# Mutating a minibinder against a RelE/StbE family toxin

The target is a bacterial addiction module toxin of the RelE/StbE family.

Target sequence: MPWGVKLKTGAAKAINKLDKPVRDRIKTFLAQLAEQDNPRINGKALQGKLSAYWRYRVGDYRLICQIQDDELIVLVVELGHRKDVYRDKH

Starting binder sequence: PSPYVDAEGNPYSPEQIEEDQIFEEAIAEFNRFLIRNGIPDEEIPATFSRNFAIFVRRLRARRAAQ

Structure prediction before any mutation:
């Protein structure tokens, strides 16, 4: 079974505010990530207390995900943009 | 040559490298915040979603104001 993808509320709100092409690109990335046997392969583990959290890059965006092996869940906890343009009035 | 490439395989620009440094600093500050406040593991996902962006914004503002 592929991994499930879940989003924390803040990450879901951030993704829903994106222009559709960018949102679709991020959703496609997450779907491809969830189909891998090990979703860590294309990411980088964070340091310290955050070693269960992994960073990924999709264009100008960075995703932070918690990998929950016991539940087979990739939980998106944060979405960031290099210049905060996703915050623009829309 | 830059050791960093984007998702399309292009070398990072100076702006992308700076944003990566801001992100790494924000992660370090967030780690210290979690330790200082004794945030248990089960609360980290919500704390990330609520608080992490503030660290990134502060660091960006500091670099812009230098």
């Amino acid at each position: 079974m592929p991994w499930g993808v879940k989003l924390k509320t803040g990450a879901a709100k951030a993704i829903n505010k994106l222009d559709k092409p960018v949102r679709d690109r991020i959703k496609t990335f997450l779907a491809q990530l969830a189909e891998q046997d090990n979703p860590r392969i294309n990411g980088k583990a964070l340091q310290g207390k955050l070693s269960a959290y992994w960073r990924y890059r999709v264009g100008d965006y960075r995703l932070i995900c918690q990998i929950q092996d016991d539940e087979l869940i990739v939980l998106v906890v944060e979405l960031g943009h290099r210049k905060d343009v996703y915050r623009d009035k829309h | 040559p830059s050791p960093y490439v984007d998702a399309e395989g292009n070398p990072y620009s100076p702006e992308q490298i700076e944003e990566d440094q801001i992100f790494e600093e924000a992660i370090a500050e967030f780690n210290r915040f979690l330790i200082r406040n004794g945030i248990p593991d089960e609360e980290i996902p919500a704390t990330f979603s609520r608080n992490f962006a503030i660290f990134v914004r502060r660091l960006r503002a500091r670099r812009a104001a230098q």

Every structure and binding effect described here was predicted by computation rather than measured.

1. The first variant put arginine in place of the binder's Tyr12, histidine in place of Glu24 and serine in place of Asn31. Predicted affinity was lower than for the starting design, which remained the parent, the best design so far. Tyr12 had hydrogen-bonded to target Arg57, Glu24 had paired with target Arg55, and Asn31 had hydrogen-bonded to the target backbone at Gln47 and Lys49. The variant could not be placed reliably, and any of the three mutations may have contributed.

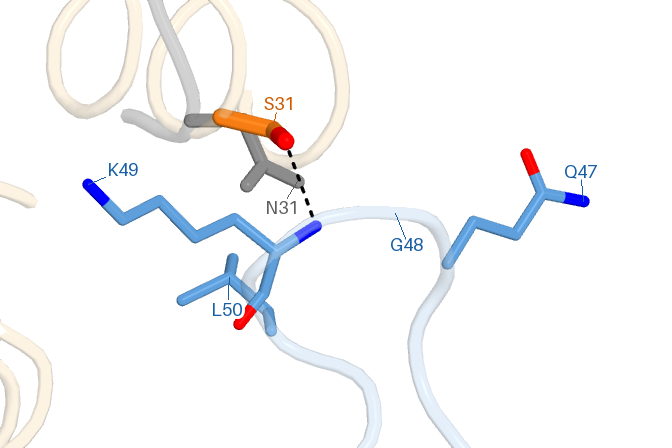
Serine (orange) in place of binder Asn31 (gray), beside target Gln47, Gly48, Lys49 and Leu50 (blue). Dashes in these pictures mark polar contacts in a single prediction; the description keeps to bonds found in a majority of the models.

2. Lysine in place of Asp20, with tyrosine in place of Ile35, was disfavored by the calculation. Asp20 had formed salt bridges with target Arg55 and Arg57, while Ile35 had rested against target Lys49. No dependable complex emerged, but a lysine facing two arginines would plausibly be repelled.

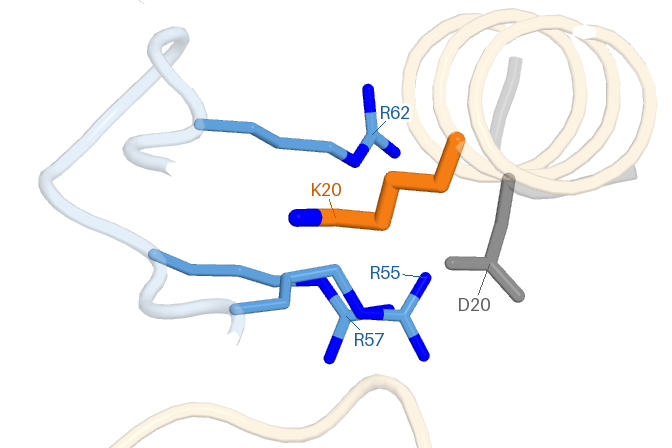
Lysine in place of binder Asp20, overlaid on the parent's pose near target Arg55, Arg57 and Arg62.

3. Tyrosine in place of Pro3 and glutamate in place of Asp20 were predicted to be tolerated, and the parent was retained. Neither residue at binder position 3 made a lasting contact. The longer Glu20 kept both salt bridges and also reached target Arg62, without net benefit to the variant.

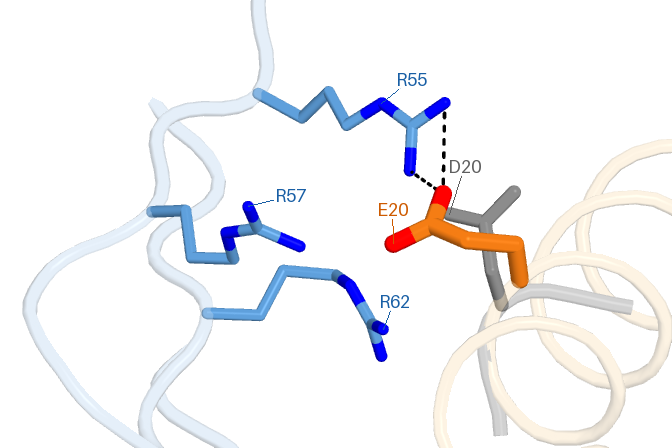
Glutamate in place of binder Asp20, with target Arg55, Arg57 and Arg62.

4. With aspartate in place of Ala7 and leucine in place of Ile44, predicted affinity was essentially unchanged, and neither was kept. Ala7 had only grazed the target, whereas Asp7 paired with target Arg25 and hydrogen-bonded to the backbone of target Gly59. Leu44 touched target Leu50 as well as Tyr53. Losses elsewhere, including binder Phe48's packing against target Tyr53 and Val77, may have offset these gains.

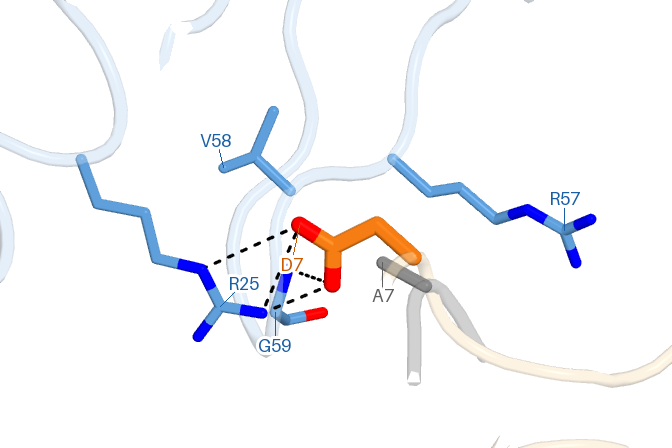
Aspartate in place of binder Ala7, with target Arg25, Arg57, Val58 and Gly59.

5. Methionine in place of Ala7, lysine in place of Glu24 and valine in place of Ile44 were predicted to diminish binding. The variant's placement was uncertain. Reversing the charge that had paired with target Arg55 was a plausible cause, though the other mutations could not be excluded.

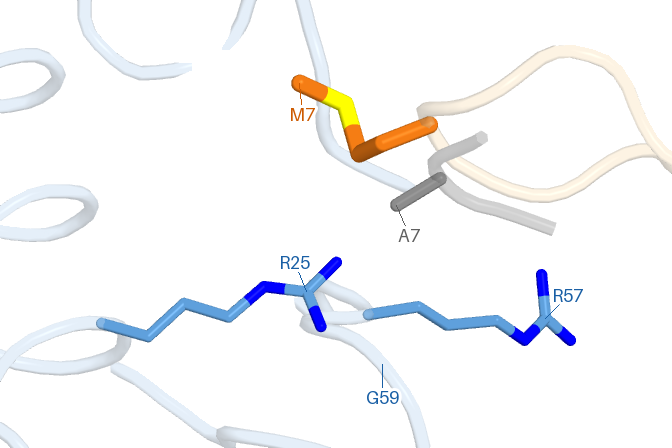
Methionine in place of binder Ala7, overlaid on the parent's pose near target Arg25, Arg57 and Gly59.

6. Glutamine in place of Ile27, with methionine in place of Ile39, was predicted to be damaging. Ile27, on the binder's first helix, had lain against target Leu46 and Leu50, while Ile39 scarcely reached target Lys49. A polar amide probably suited the leucines poorly, although there was no reliable structure to show this.

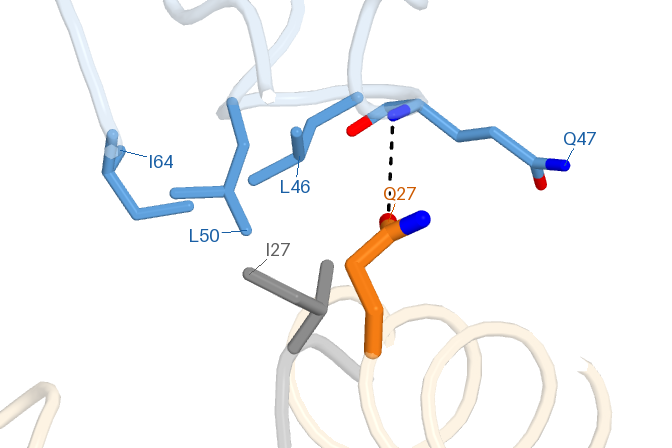
Glutamine in place of binder Ile27, with target Leu46, Gln47, Leu50 and Ile64.

7. Leucine in place of Asn51 and alanine in place of Val56, both on the binder's second helix, were favored by the calculation and entered the parent. Neither original residue had consistently touched the target. Now Leu51 brushed target Ile64 and Ala56 sat against target Val85. The binder also shifted, bringing its Asp6 against target Arg57 and its Ala7 against target Phe29 and Tyr56, so the benefit may have come from the overall fit.

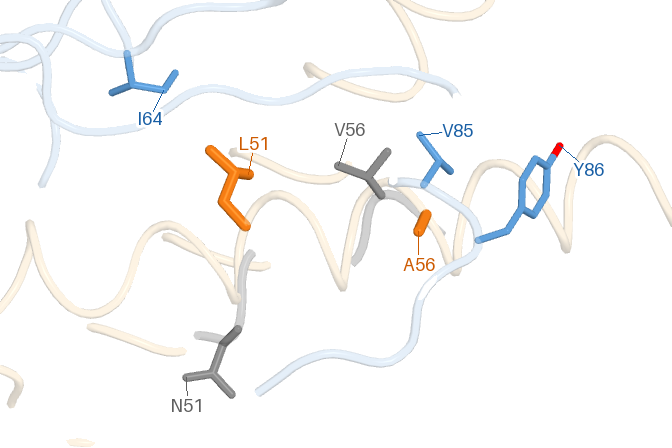
Alanine in place of binder Val56 and leucine in place of Asn51, with the old binder overlaid on the new pose near target Ile64, Val85 and Tyr86.

8. Lysine in place of Asp6 and isoleucine in place of Arg60 gave much lower predicted affinity than the new parent, and no trustworthy placement. Arg60 had only skimmed target Val85, whereas Asp6 had lain against target Arg57. Repulsion between that arginine and the new lysine was therefore a reasonable suspicion.

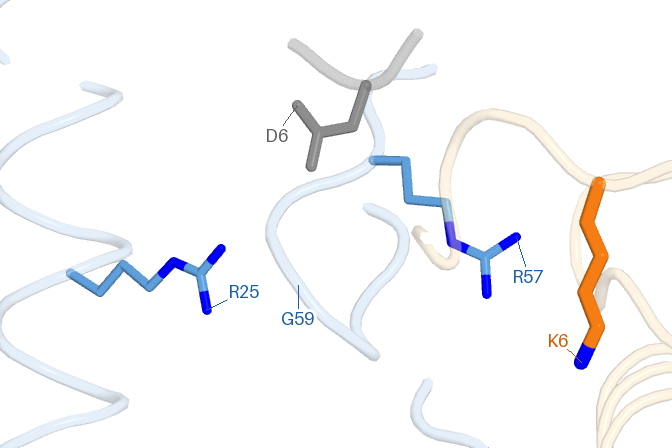
Lysine in place of binder Asp6, overlaid on the parent's pose near target Arg25, Arg57 and Gly59.

9. Arginine in place of Glu15, with histidine in place of Arg60, was predicted to be tolerated but was not carried forward. A salt bridge to target Arg82 gave way to neighboring positive charges, while His60 settled against target Val85. The two effects may have canceled, or both may have been small.

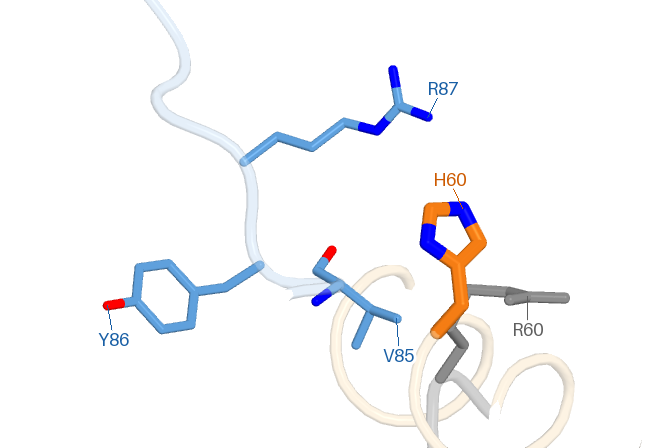
Histidine in place of binder Arg60, with target Val85, Tyr86 and Arg87.

10. Glutamate in place of Gln16 and aspartate in place of Asn31 were predicted to boost binding greatly, and this variant became the parent. Gln16 had simply rested against target Arg57, but Glu16 formed salt bridges with both target Arg57 and Arg82. Asp31 made only glancing contacts, losing the hydrogen bond to the backbone of target Lys49. The new bridges offered the clearest explanation, although both mutations added negative charge near basic target residues.

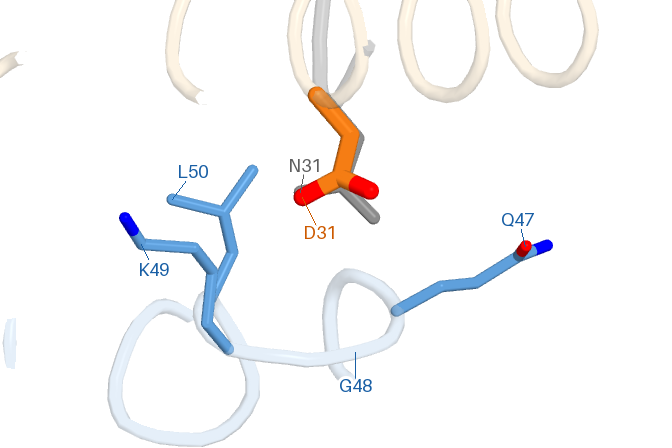
Aspartate in place of binder Asn31, with target Gln47, Gly48, Lys49 and Leu50.

11. Glutamate in place of Asn10, isoleucine in place of Leu34 and glutamine in place of Asp41 left predicted affinity about level, so the parent stood. Glu10 found no stable partner. Packing at binder position 34 moved from target Leu50 to Lys49, and Gln41 exchanged a salt bridge with that lysine for a hydrogen bond to its backbone.

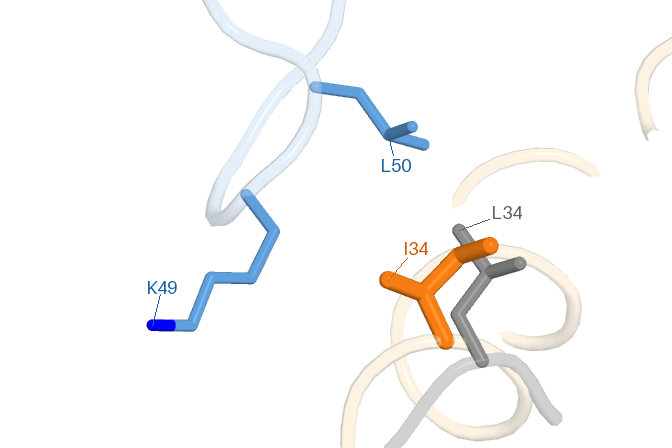
Isoleucine in place of binder Leu34, with target Lys49 and Leu50.

12. Aspartate in place of both Glu8 and Glu16 was strongly disfavored by the calculation. Asp8 still paired with target Arg25, but Asp16 held only target Arg57 and lost Arg82. Binder Asp6 and Ala7 also lost contacts. Since charge was conserved, side-chain reach probably mattered.

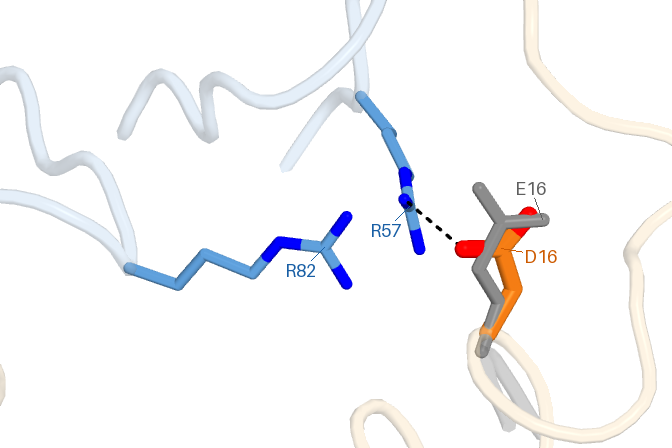
Aspartate in place of binder Glu16, with target Arg57 and Arg82.

13. Asparagine in place of Asp31, with phenylalanine in place of Ala56, was predicted to be severely damaging. Asn31 recovered hydrogen bonds to the target backbone at Gln47 and Lys49. Phe56 met target Tyr86, whereas alanine had fitted against target Val85 and Arg87. The bulky ring, the lost negative charge or both could have been responsible.

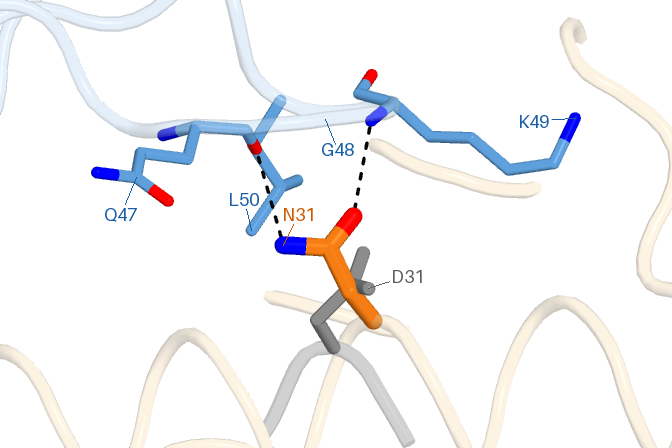
Asparagine in place of binder Asp31, with target Gln47, Gly48, Lys49 and Leu50.

14. Serine in place of Phe48 and glutamine in place of Ala53 were predicted to be tolerated, without displacing the parent. Phe48 had contacted target Leu46, Tyr53, Ile64, Val77 and Glu78, whereas serine offered only a hydrogen bond to that glutamate. Gln53 reached target Arg87 in addition to Asp88. The contacts did not explain why so much packing was dispensable.

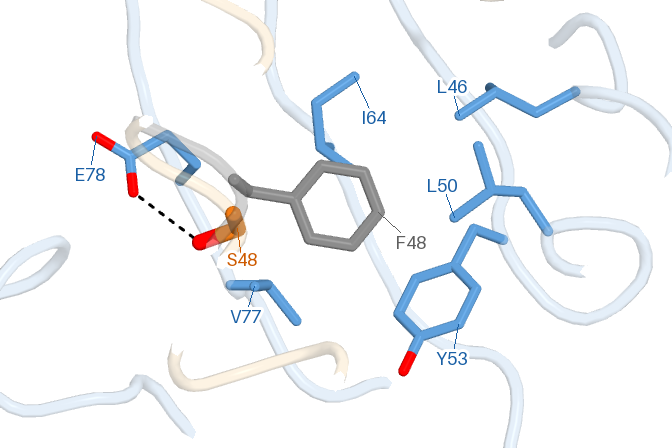
Serine in place of binder Phe48, with target Leu46, Tyr53, Ile64, Val77 and Glu78.

15. Leucine in place of both Asp6 and Phe23 was predicted to diminish binding sharply. Leu23 still lay against target Arg55 and Arg62, but Leu6 lost touch with target Arg57, and binder Ala7 lost its backbone hydrogen bond to that arginine. A loosened binder loop was one possible cause. Another was the removal of an aromatic face, which can attract arginine's charged group.

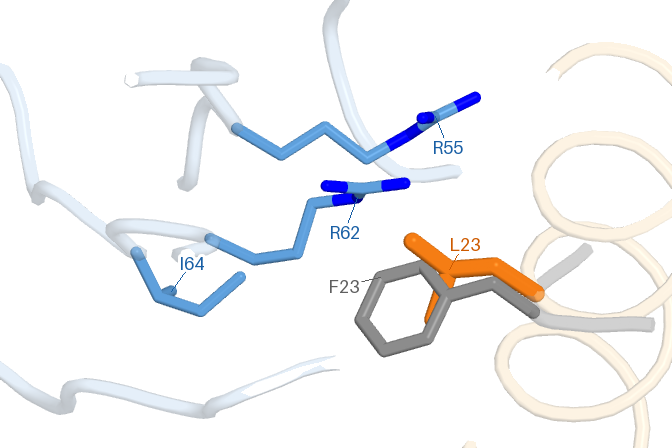
Leucine in place of binder Phe23, with target Arg55, Arg62 and Ile64.

16. Proline in place of Ser2, isoleucine in place of Leu34 and glutamine in place of Asp41 were predicted to be advantageous and were kept. Binder Ile34 and Ile35 leaned on target Lys49, while Gln41 gave up the salt bridge to it and grazed target Tyr53. Variant 11 shared the mutations at positions 34 and 41 without benefit, so either Pro2 helped or Glu10 had masked a gain. Pro2 made no persistent target contact, though it may have stiffened the binder's loop.

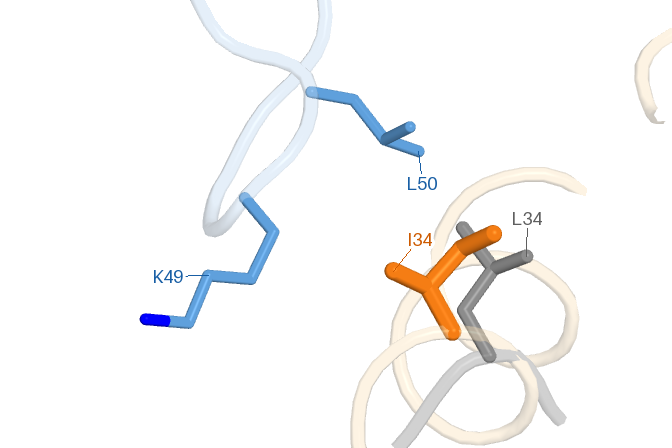
Isoleucine in place of binder Leu34, beside target Lys49 and Leu50.

Variant 16 was the best design overall, with a confidently modeled interface and far higher predicted affinity than the start. It carried the new residues Pro2, Glu16, Asp31, Ile34, Gln41, Leu51 and Ala56.

Final binder sequence: PPPYVDAEGNPYSPEEIEEDQIFEEAIAEFDRFIIRNGIPQEEIPATFSRLFAIFARRLRARRAAQ

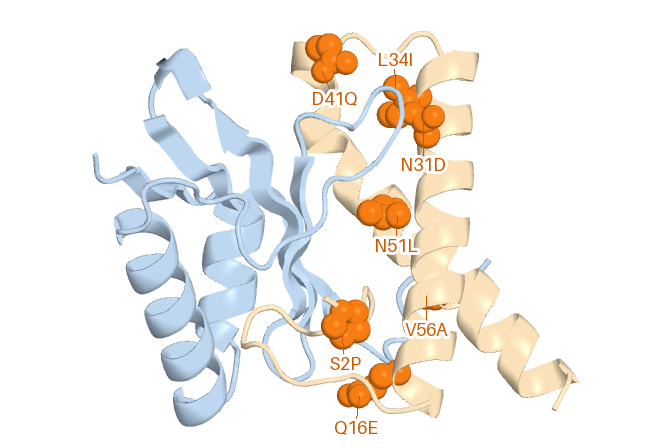
The final complex, with the target pale blue, the binder pale orange and side chains that differ from the start as orange spheres.

Above all, the predictions favored an acidic first helix facing the target's basic surface. Binder Glu16 bridged target Arg57 and Arg82, apparently needing glutamate's length. Binder Asp20 paired with target Lys44, Arg55 and Arg62, at a position that had earlier accepted either acid, and binder Glu24 also engaged target Arg55. In the binder's loop, Asp6 and Ala7 lay against target Arg57, and Glu8 paired with target Arg25.

The favored design combined these charges with nonpolar packing: binder Phe23 against target Arg55 and Arg62, Ile27 against target Leu46, Phe52 across target Ile64 and Leu79, and the small Ala56 against target Val85. Binder Glu15 and Phe48 appeared more replaceable than their contacts suggested. Although each was tested only alongside other mutations, the predictions argued against lysine at binder positions 6, 20 and 24, a shorter acid at 16, leucine at 6 or 23, a polar residue at 27 and a bulky ring at 56.